# Side-chain recognition of a Bacillus ArsR/SmtB transcription factor by a minibinder

Target, an ArsR/SmtB family transcription factor from Bacillus: MDELKKEAALLRVLAHPVRLRLLHVLIQSRQCTVTELFHILEVPKSTISQHLTILKSLDVVCSRRKGAEKLYQVHNKTVNRIIQILL

Starting binder, 94 residues: SRRRELIRKLIEAVREALAEAEAEEDEENEEAKFEKIIAFEHFIRVAKRWLEEDVDVEDIIDDLEEYRGFLKGSGITIPKDYRYISQLLEELNQ

A model of the two together, with the target as the first chain:
């Protein structure tokens, strides 16, 4: 029961065009900083950071420190497969 | 300790904000409500881990900095959260 609730939340969080674009770039590039995503997507850094926090809240992406910036990558294998099928 | 007390107060403030968000009947911003709820639920789980485990201070700082930006950017109002977040970040940066 709790698993179906989590999976529904995963699908709902993916139903956003900016988040889909972020995930597509992260999968293609393996990992990106917010600055790198900003240059690729032409979306404000604050908007990118907000969406990444939302995605991280459901363990869709993870991050690690690289100097003064964080590197983000897709963590959830199911989401990785979904994005590869759709895009 | 003072750090643990600040973390407990922060968790309590976020729990109150979560309950308020869950009780809201403003269907105009259902996407924002969804995002707020999942972010708050996750923050509470992470902050509880800070209290229950021996978590590296730098990881706590990284988590707080991400949530500070999210809270400010989302316009989410958590009673007392800015005060406790600022106090905790200042204490952890020592």
């Amino acid at each position: 029961m709790d698993e179906l609730k989590k999976e529904a939340a995963l699908l709902r969080v993916l139903a956003h065009p900016v988040r889909l674009r972020l995930l597509h770039v992260l999968i293609q590039s393996r990992q990106c900083t917010v600055t790198e995503l900003f240059h690729i997507l032409e979306v404000p850094k604050s908007t990118i950071s907000q969406h990444l926090t939302i995605l991280k809240s459901l363990d869709v992406v993870c991050s690690r420190r690289k100097g003064a910036e964080k590197l983000y990558q897709v963590h959830n294998k199911t989401v990785n497969r979904i994005i590869q099928i759709l895009l | 300790s003072r750090r643990r007390e600040l973390i407990r107060k922060l968790i309590e403030a976020v729990r109150e904000a979560l309950a308020e968000a869950e009780a809201e009947e403003d269907e105009e911003n259902e996407e924002a409500k969804f995002e707020k709820i999942i972010a708050f639920e996750h923050f509470i789980r992470v902050a509880k881990r800070w209290l229950e485990e021996d978590v590296d201070v730098e990881d706590i700082i990284d988590d707080l900095e991400e949530y500070r930006g999210f809270l400010k950017g989302s316009g989410i109002t958590i009673p007392k959260d800015y005060r406790y977040i600022s106090q905790l970040l200042e204490e952890l940066n020592q």

The site was largely helical and rich in positive charge. The binder's second helix lay against target A9, R12, V13, R19, I54, S57 and L58. Its third helix ran past target Q50, T53 and K56 to the strand residues R65, K70 and Y72.

All structures and binding changes here were computed from modelled interfaces, not measured. Every edit was made in the binder, and each variant was built from and compared with the reference, the best design up to that point.

## 1. I38V/H42R/E66Y

Binder I38 rested on target L58, and H42 on target S57. Binder E66 formed salt bridges with target K56 and K70 and a hydrogen bond with Y72. The predicted outcome of I38V/H42R/E66Y was a large loss of binding.

The variant could not be placed reliably on the target. Removing an acid from between two lysines may have contributed, but the edits could not be separated.

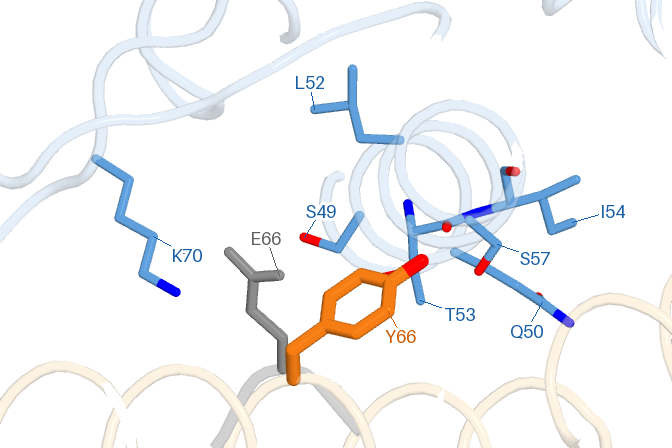
E66Y laid onto the reference pose near target T53, I54 and K70, with the old side chain gray, the new one orange and target residues blue. The close-ups each come from a single predicted structure, whose polar contacts are dashed; the discussion ignores those that don't recur across predictions.

## 2. H42V

This edit replaced only the histidine lying against target S57. Swapping in H42V left the binder a weaker predicted partner.

Valine still touched S57, but binder F34 lost target V13, and binder E66 lost its hydrogen bond to Y72. A short, branched side chain may have seated the helix less well than the flat, polar ring.

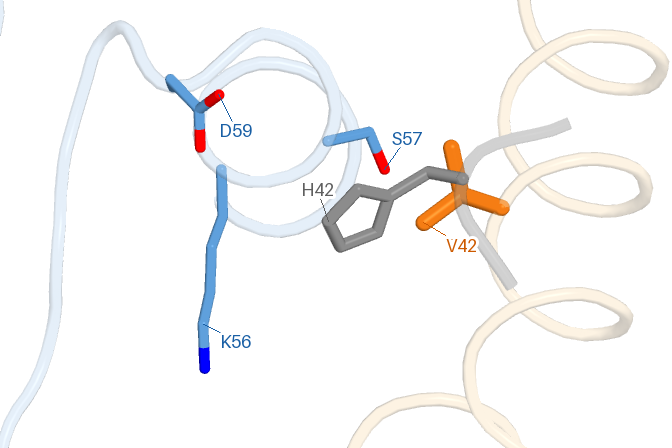
H42V beside target K56, S57 and D59.

## 3. E35R/D59S/F70L

Binder E35 paired with target R19 and lay against I54, binder D59 grazed target R65, and binder F70 covered target Q50, T53 and I54. When E35R/D59S/F70L was applied, binding was expected to weaken.

R35 hydrogen-bonded to target Q50 but brought positive charge close to R19. S59 made no lasting contact, and L70 kept only T53. Repulsion and reduced packing were both plausible causes, outweighing new salt bridges elsewhere.

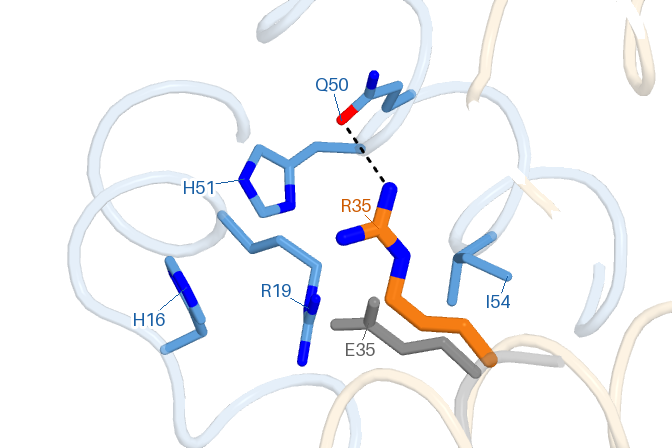
E35R among target R19, Q50 and I54.

## 4. E30W

Binder E30 made a backbone hydrogen bond with target R12. The computed outcome of E30W was a loss of binding.

Tryptophan lay against R12 without that bond, and binder E66 lost its bond to target Y72. Aromatic rings can pair well with arginine, but here the ring apparently did not make up for the acid.

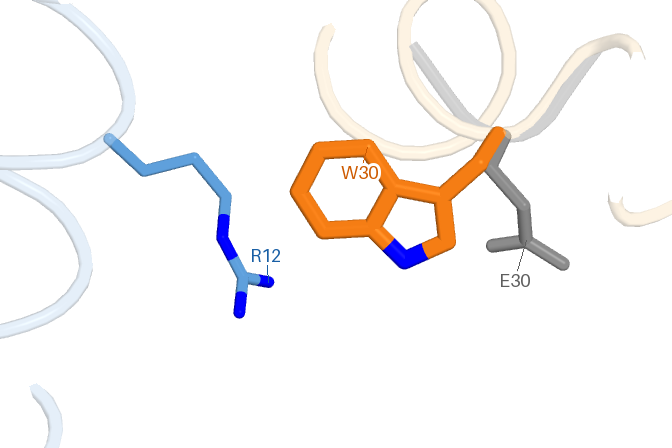
E30W beside target R12.

## 5. I38H

Binder I38 sat against the nonpolar side chain of target L58. Swapping in I38H made a stronger predicted binder, which became the reference.

Histidine kept that contact, and binder F34 now reached L58 too. Binder E66 exchanged its hydrogen bond to target Y72 for one to T53, while F70 lost target Q50. Dropping the branch close to the backbone may have let the helix settle more closely.

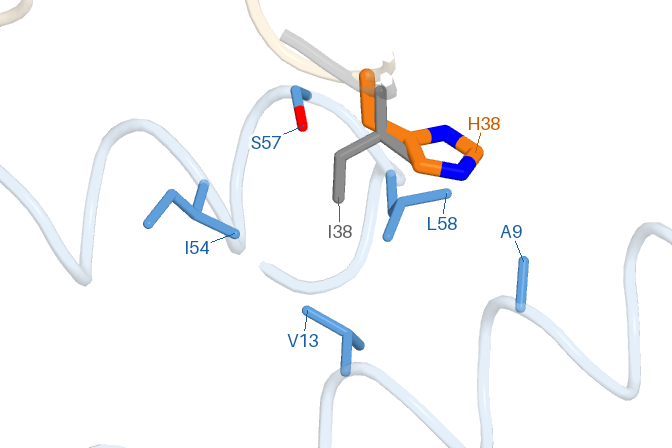
I38H among target V13, I54, S57 and L58.

## 6. E58I/G73A/S74E

Binder E58 lightly touched target R65, G73 skimmed target Q50, and S74 hydrogen-bonded to Q50. With E58I/G73A/S74E applied, modelled binding weakened sharply.

I58 remained marginal, and neither A73 nor E74 held a contact. Small residues may have suited the approach to Q50, although no edit was isolated.

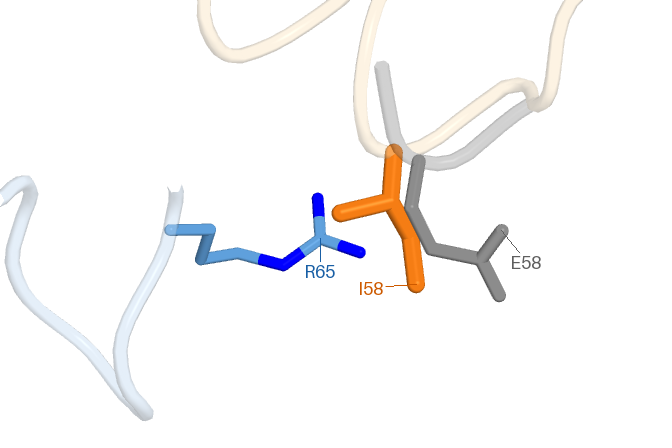
E58I near target R65.

## 7. H42E

The ring of binder H42 still leaned on target S57. The predicted outcome of H42E was a large loss of binding.

Glutamate also touched S57, but binder R45 lost its hydrogen bond to that residue's backbone. The new acid may have drawn the arginine, one helical turn away, off the target.

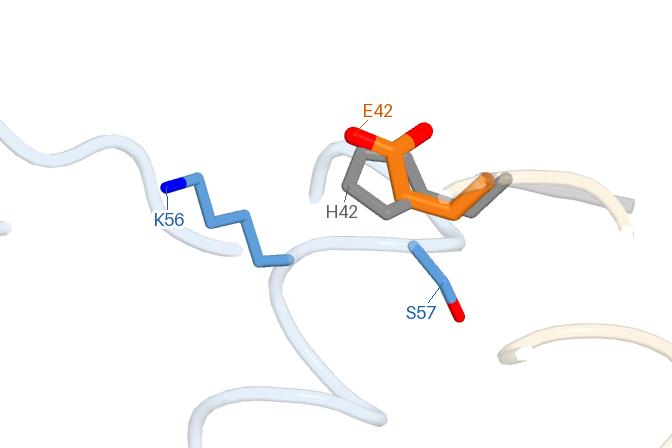
H42E beside target K56 and S57.

## 8. F34W/E66Y/S74L

Binder F34 lay across target A9, R12, V13 and L58. Binder E66 engaged target T53, K56 and K70, and S74 bonded to Q50. Swapping in F34W/E66Y/S74L left a much weaker predicted binder.

No dependable pose emerged. Both variants carrying Y66 had behaved this way, but crowding by tryptophan or loss of the serine hydroxyl could also have been responsible.

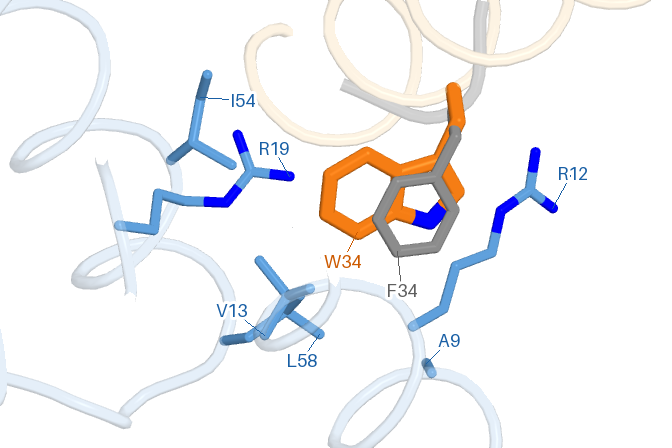
F34W laid onto the reference pose among target A9, R12, V13 and L58.

## 9. H42Q/E58W/S74Q

Binder H42 touched target S57, E58 was at the fringe of R65, and S74 bonded to Q50. When H42Q/E58W/S74Q was applied, binding was expected to weaken greatly.

Q42 kept S57, while W58 and Q74 only brushed their neighbours. Binder D63 gained a salt bridge to target K56, but binder D59 lost one to R65. The longer side chains apparently added little useful contact.

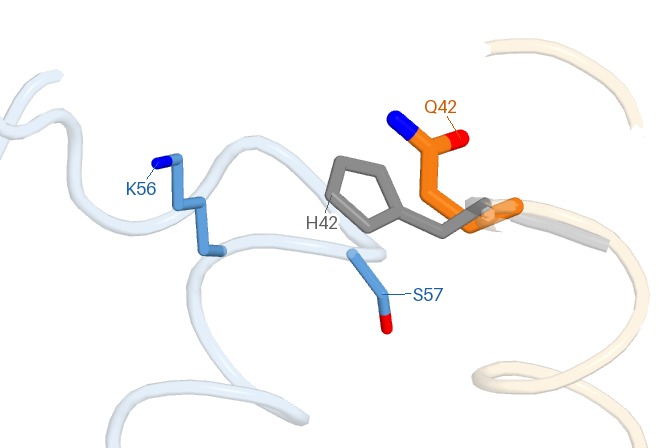
H42Q beside target K56 and S57.

## 10. E27P/H38L/E58G

Binder E27 lay in a loop clear of the target, H38 rested on target L58, and E58 grazed R65. The computed outcome of E27P/H38L/E58G was a gain in binding, and all three edits entered the reference.

P27 stayed off the target, and L38 kept L58. Binder G58 made a backbone hydrogen bond with target R65, which also gained a salt bridge from binder D56. Binder F70 gained a backbone bond with Q50, although F34 lost L58. Better access to R65, nonpolar packing or a stiffer loop could each have helped.

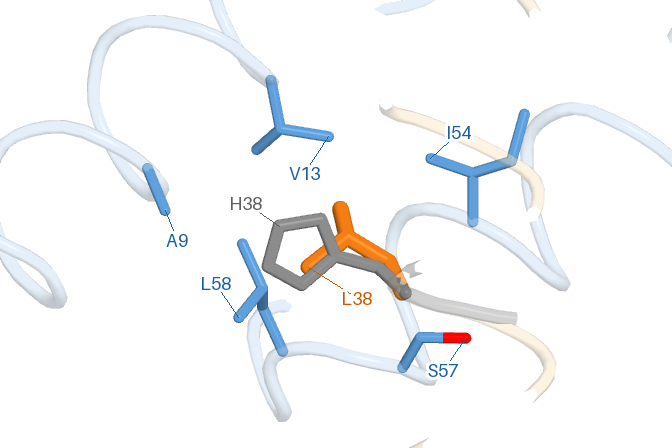
H38L among target V13, I54, S57 and L58.

## 11. H42E

Binder H42 touched target S57 in the new reference as well. Swapping in H42E again left a much weaker predicted binder.

The S57 contact survived, but binder R45 once more lost its bond to the S57 backbone, and F70 lost its bond with target Q50. The repetition supported a link between position 42 and the placement of R45.

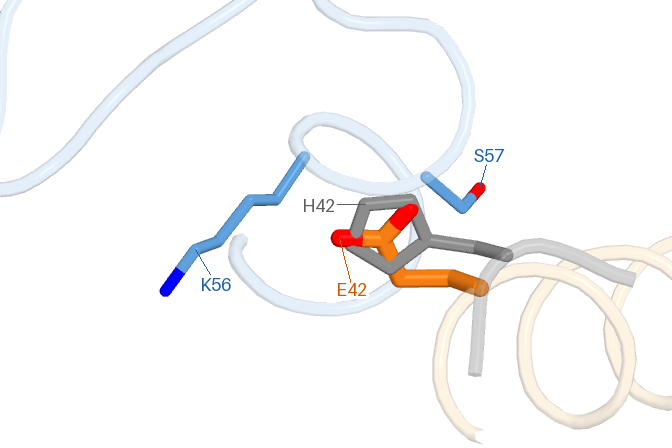
H42E next to target K56 and S57.

## 12. E35N

Binder E35 formed a salt bridge with target R19 while lying against I54. With E35N applied, modelled binding weakened markedly.

The shorter, neutral asparagine kept I54 but lost R19. Binder E31 also lost its salt bridge to target R12, and F70 left I54. Together with the R35 variant, this suggested that R19 needed an acidic partner.

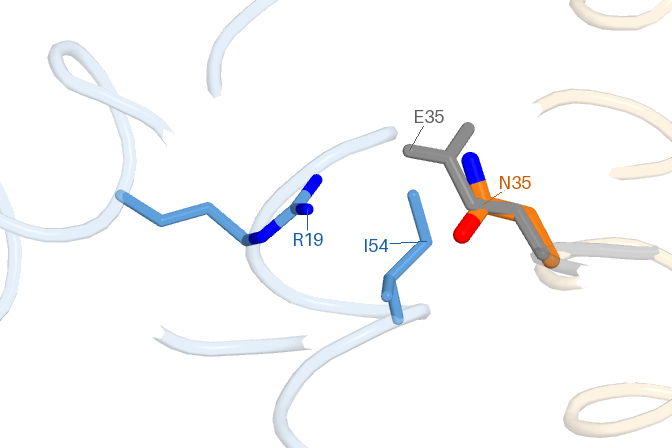
E35N beside target R19 and I54.

## 13. E66I

Binder E66 bridged target K56 and K70 and hydrogen-bonded to Y72. The predicted outcome of E66I was a large loss of binding.

Isoleucine touched target T53 and K70 but could make none of those polar bonds. Binder D63 picked up K70, while hydrogen bonds with R65 and Q50 disappeared. In this reference, the acid probably helped to position the whole third helix.

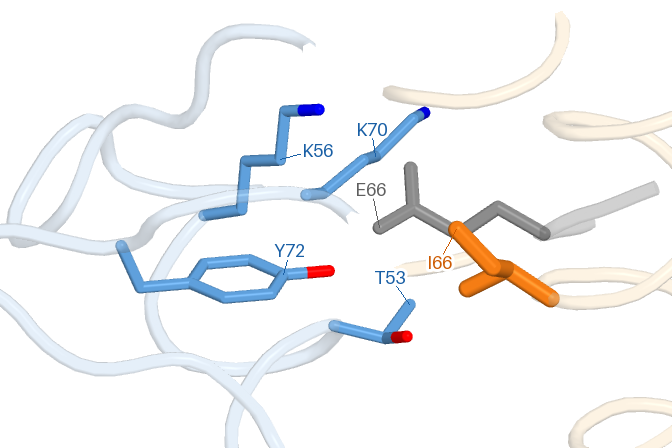
E66I among target T53, K56, K70 and Y72.

## 14. Y67H

Binder Y67 had no persistent contact with the target. Swapping in Y67H left a much weaker predicted binder.

Histidine only skimmed target T53, while binder D56 lost R65, and F70 and S74 lost their bonds with Q50. Direct contacts did not explain the result; the tyrosine may have supported the binder's own fold.

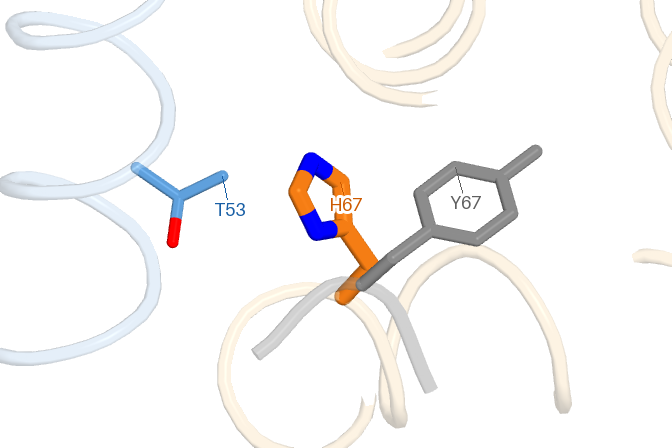
Y67H near target T53.

## 15. L38A/A39S/F70M

Binder L38 lay on target L58, and A39 grazed S57. Binder F70 covered target T53 and I54 and made a backbone bond with Q50. When L38A/A39S/F70M was applied, binding was expected to weaken substantially.

A38 and S39 kept the same neighbours, but M70, like L70 earlier, retained only T53. Binder S74 lost Q50. Reduced nonpolar bulk at 38 and 70 was a likely cause, though unproven.

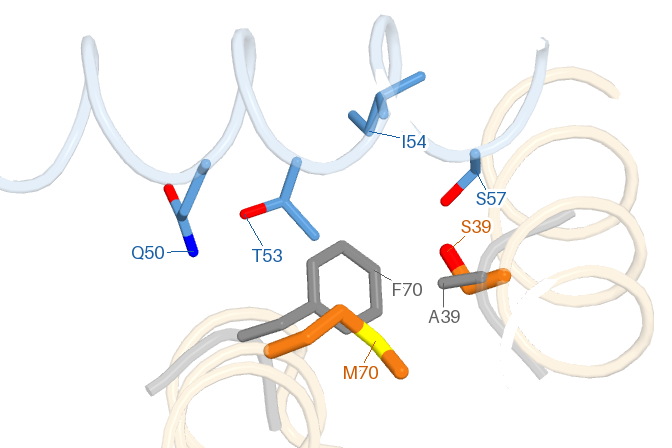
F70M and A39S near target Q50, T53, I54 and S57.

## 16. D63H

Binder D63 lay just within reach of target K56 and K70. The computed outcome of D63H was a large loss of binding.

Histidine held no contact, and binder D56, G58 and D59 all lost their bonds with target R65. Even a loosely touching acid may have helped draw this helix toward the basic surface.

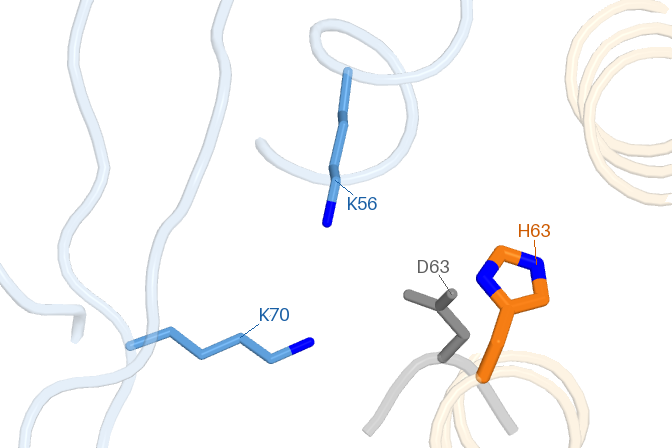
D63H near target K56 and K70.

## 17. A39G

Binder A39 made only glancing contact with target S57. Swapping in A39G gave a stronger predicted binder and a new reference.

Glycine lightly touched target T53 instead. Binder D63 gained a salt bridge to target K70, and binder K72 reached S46, while backbone bonds with target R12, R65 and Q50 were lost. Glycine usually destabilizes helices, but removing the methyl group may have allowed a better fit.

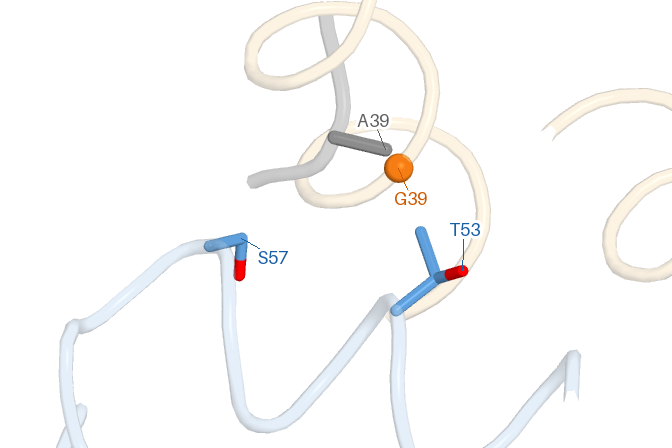
A39G near target T53 and S57.

## 18. E41R/H42E/E66I

Binder E41 had no lasting target contact, H42 lay against target K56 and S57, and E66 engaged target K56, K70 and Y72. With E41R/H42E/E66I applied, modelled binding was essentially unchanged, and the reference was kept.

R41 stayed clear of the target, and I66 made only faint contacts. Binder E42, however, formed a salt bridge with K56, and R45 shifted to the K56 backbone and target D59. H42E and E66I had each been very costly alone, so E42 may have taken over the lysine that position 66 released. R41 or the inherited G39 could also have mattered.

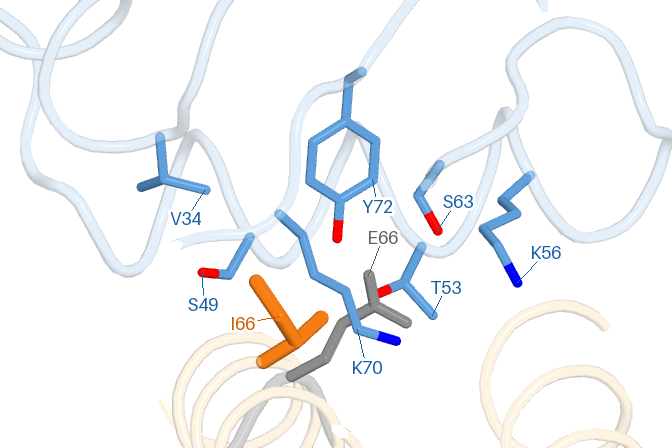
E66I near target T53, K56, K70 and Y72.

## 19. D62A

Binder D62 lay against target R65 and K70 and formed a salt bridge with R65. The predicted outcome of D62A was a gain in binding, and the edit was kept.

Alanine preserved both packing contacts, and binder E66 now pressed against target K70 and Y72. With binder D56 and D59 already serving R65, the lost charge was probably dispensable, and a small, helix-favoring residue may have permitted closer packing.

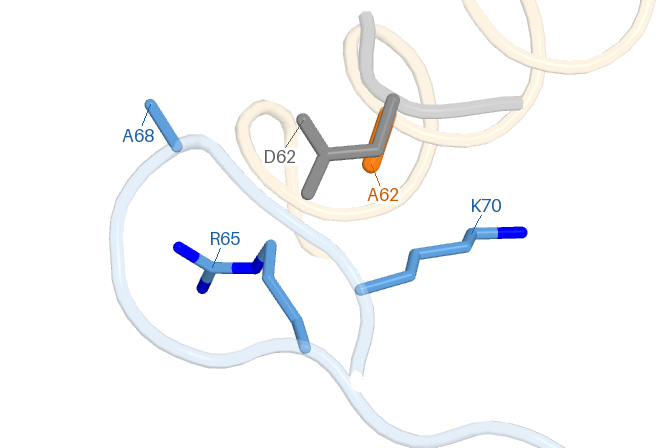
D62A among target R65, A68 and K70.

## The final design and the target's preferences

The best design carried E27P/I38L/A39G/E58G/D62A. It had a confidently modelled interface and was predicted to bind far better than the start.

Final binder: SRRRELIRKLIEAVREALAEAEAEEDPENEEAKFEKILGFEHFIRVAKRWLEEDVDVGDIIADLEEYRGFLKGSGITIPKDYRYISQLLEELNQ

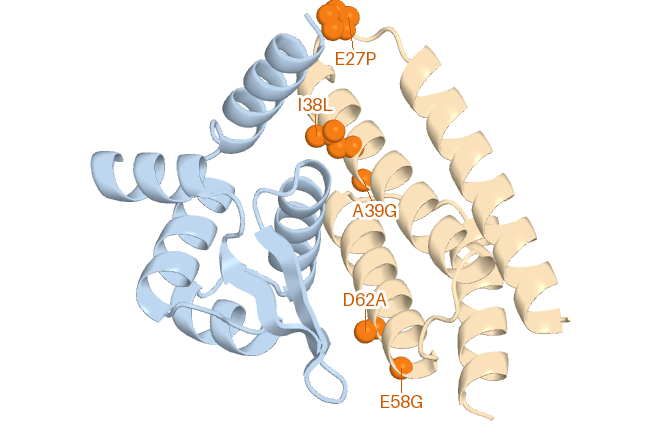
The final complex, with the target pale blue, the binder pale orange and side chains that differ from the start as orange spheres.

The predictions favored nonpolar contacts flanked by well-placed acids. Binder F34 covered target A9, R12 and V13, and F70 covered Q50 and T53, though neither was changed alone. Against target L58, position 38 did better with histidine than isoleucine, and leucine served in the best design.

Among the acids, the clearest preferences were for binder E35 facing target R19, and for D63 and E66 by the target's K56 and K70. Binder E31 paired with target R12, and binder D56 and D59 with R65. The predictions also favored glycine at 39, alanine at 62, and keeping E30, H42 and Y67, with tentative support for G58 and S74.

They argued against neutral or positive residues at 35, an acid at 42 on its own, and removing E66 without another partner for target K56. Added bulk at the edges brought no evident benefit, and even residues that hardly touched the target could be costly to replace.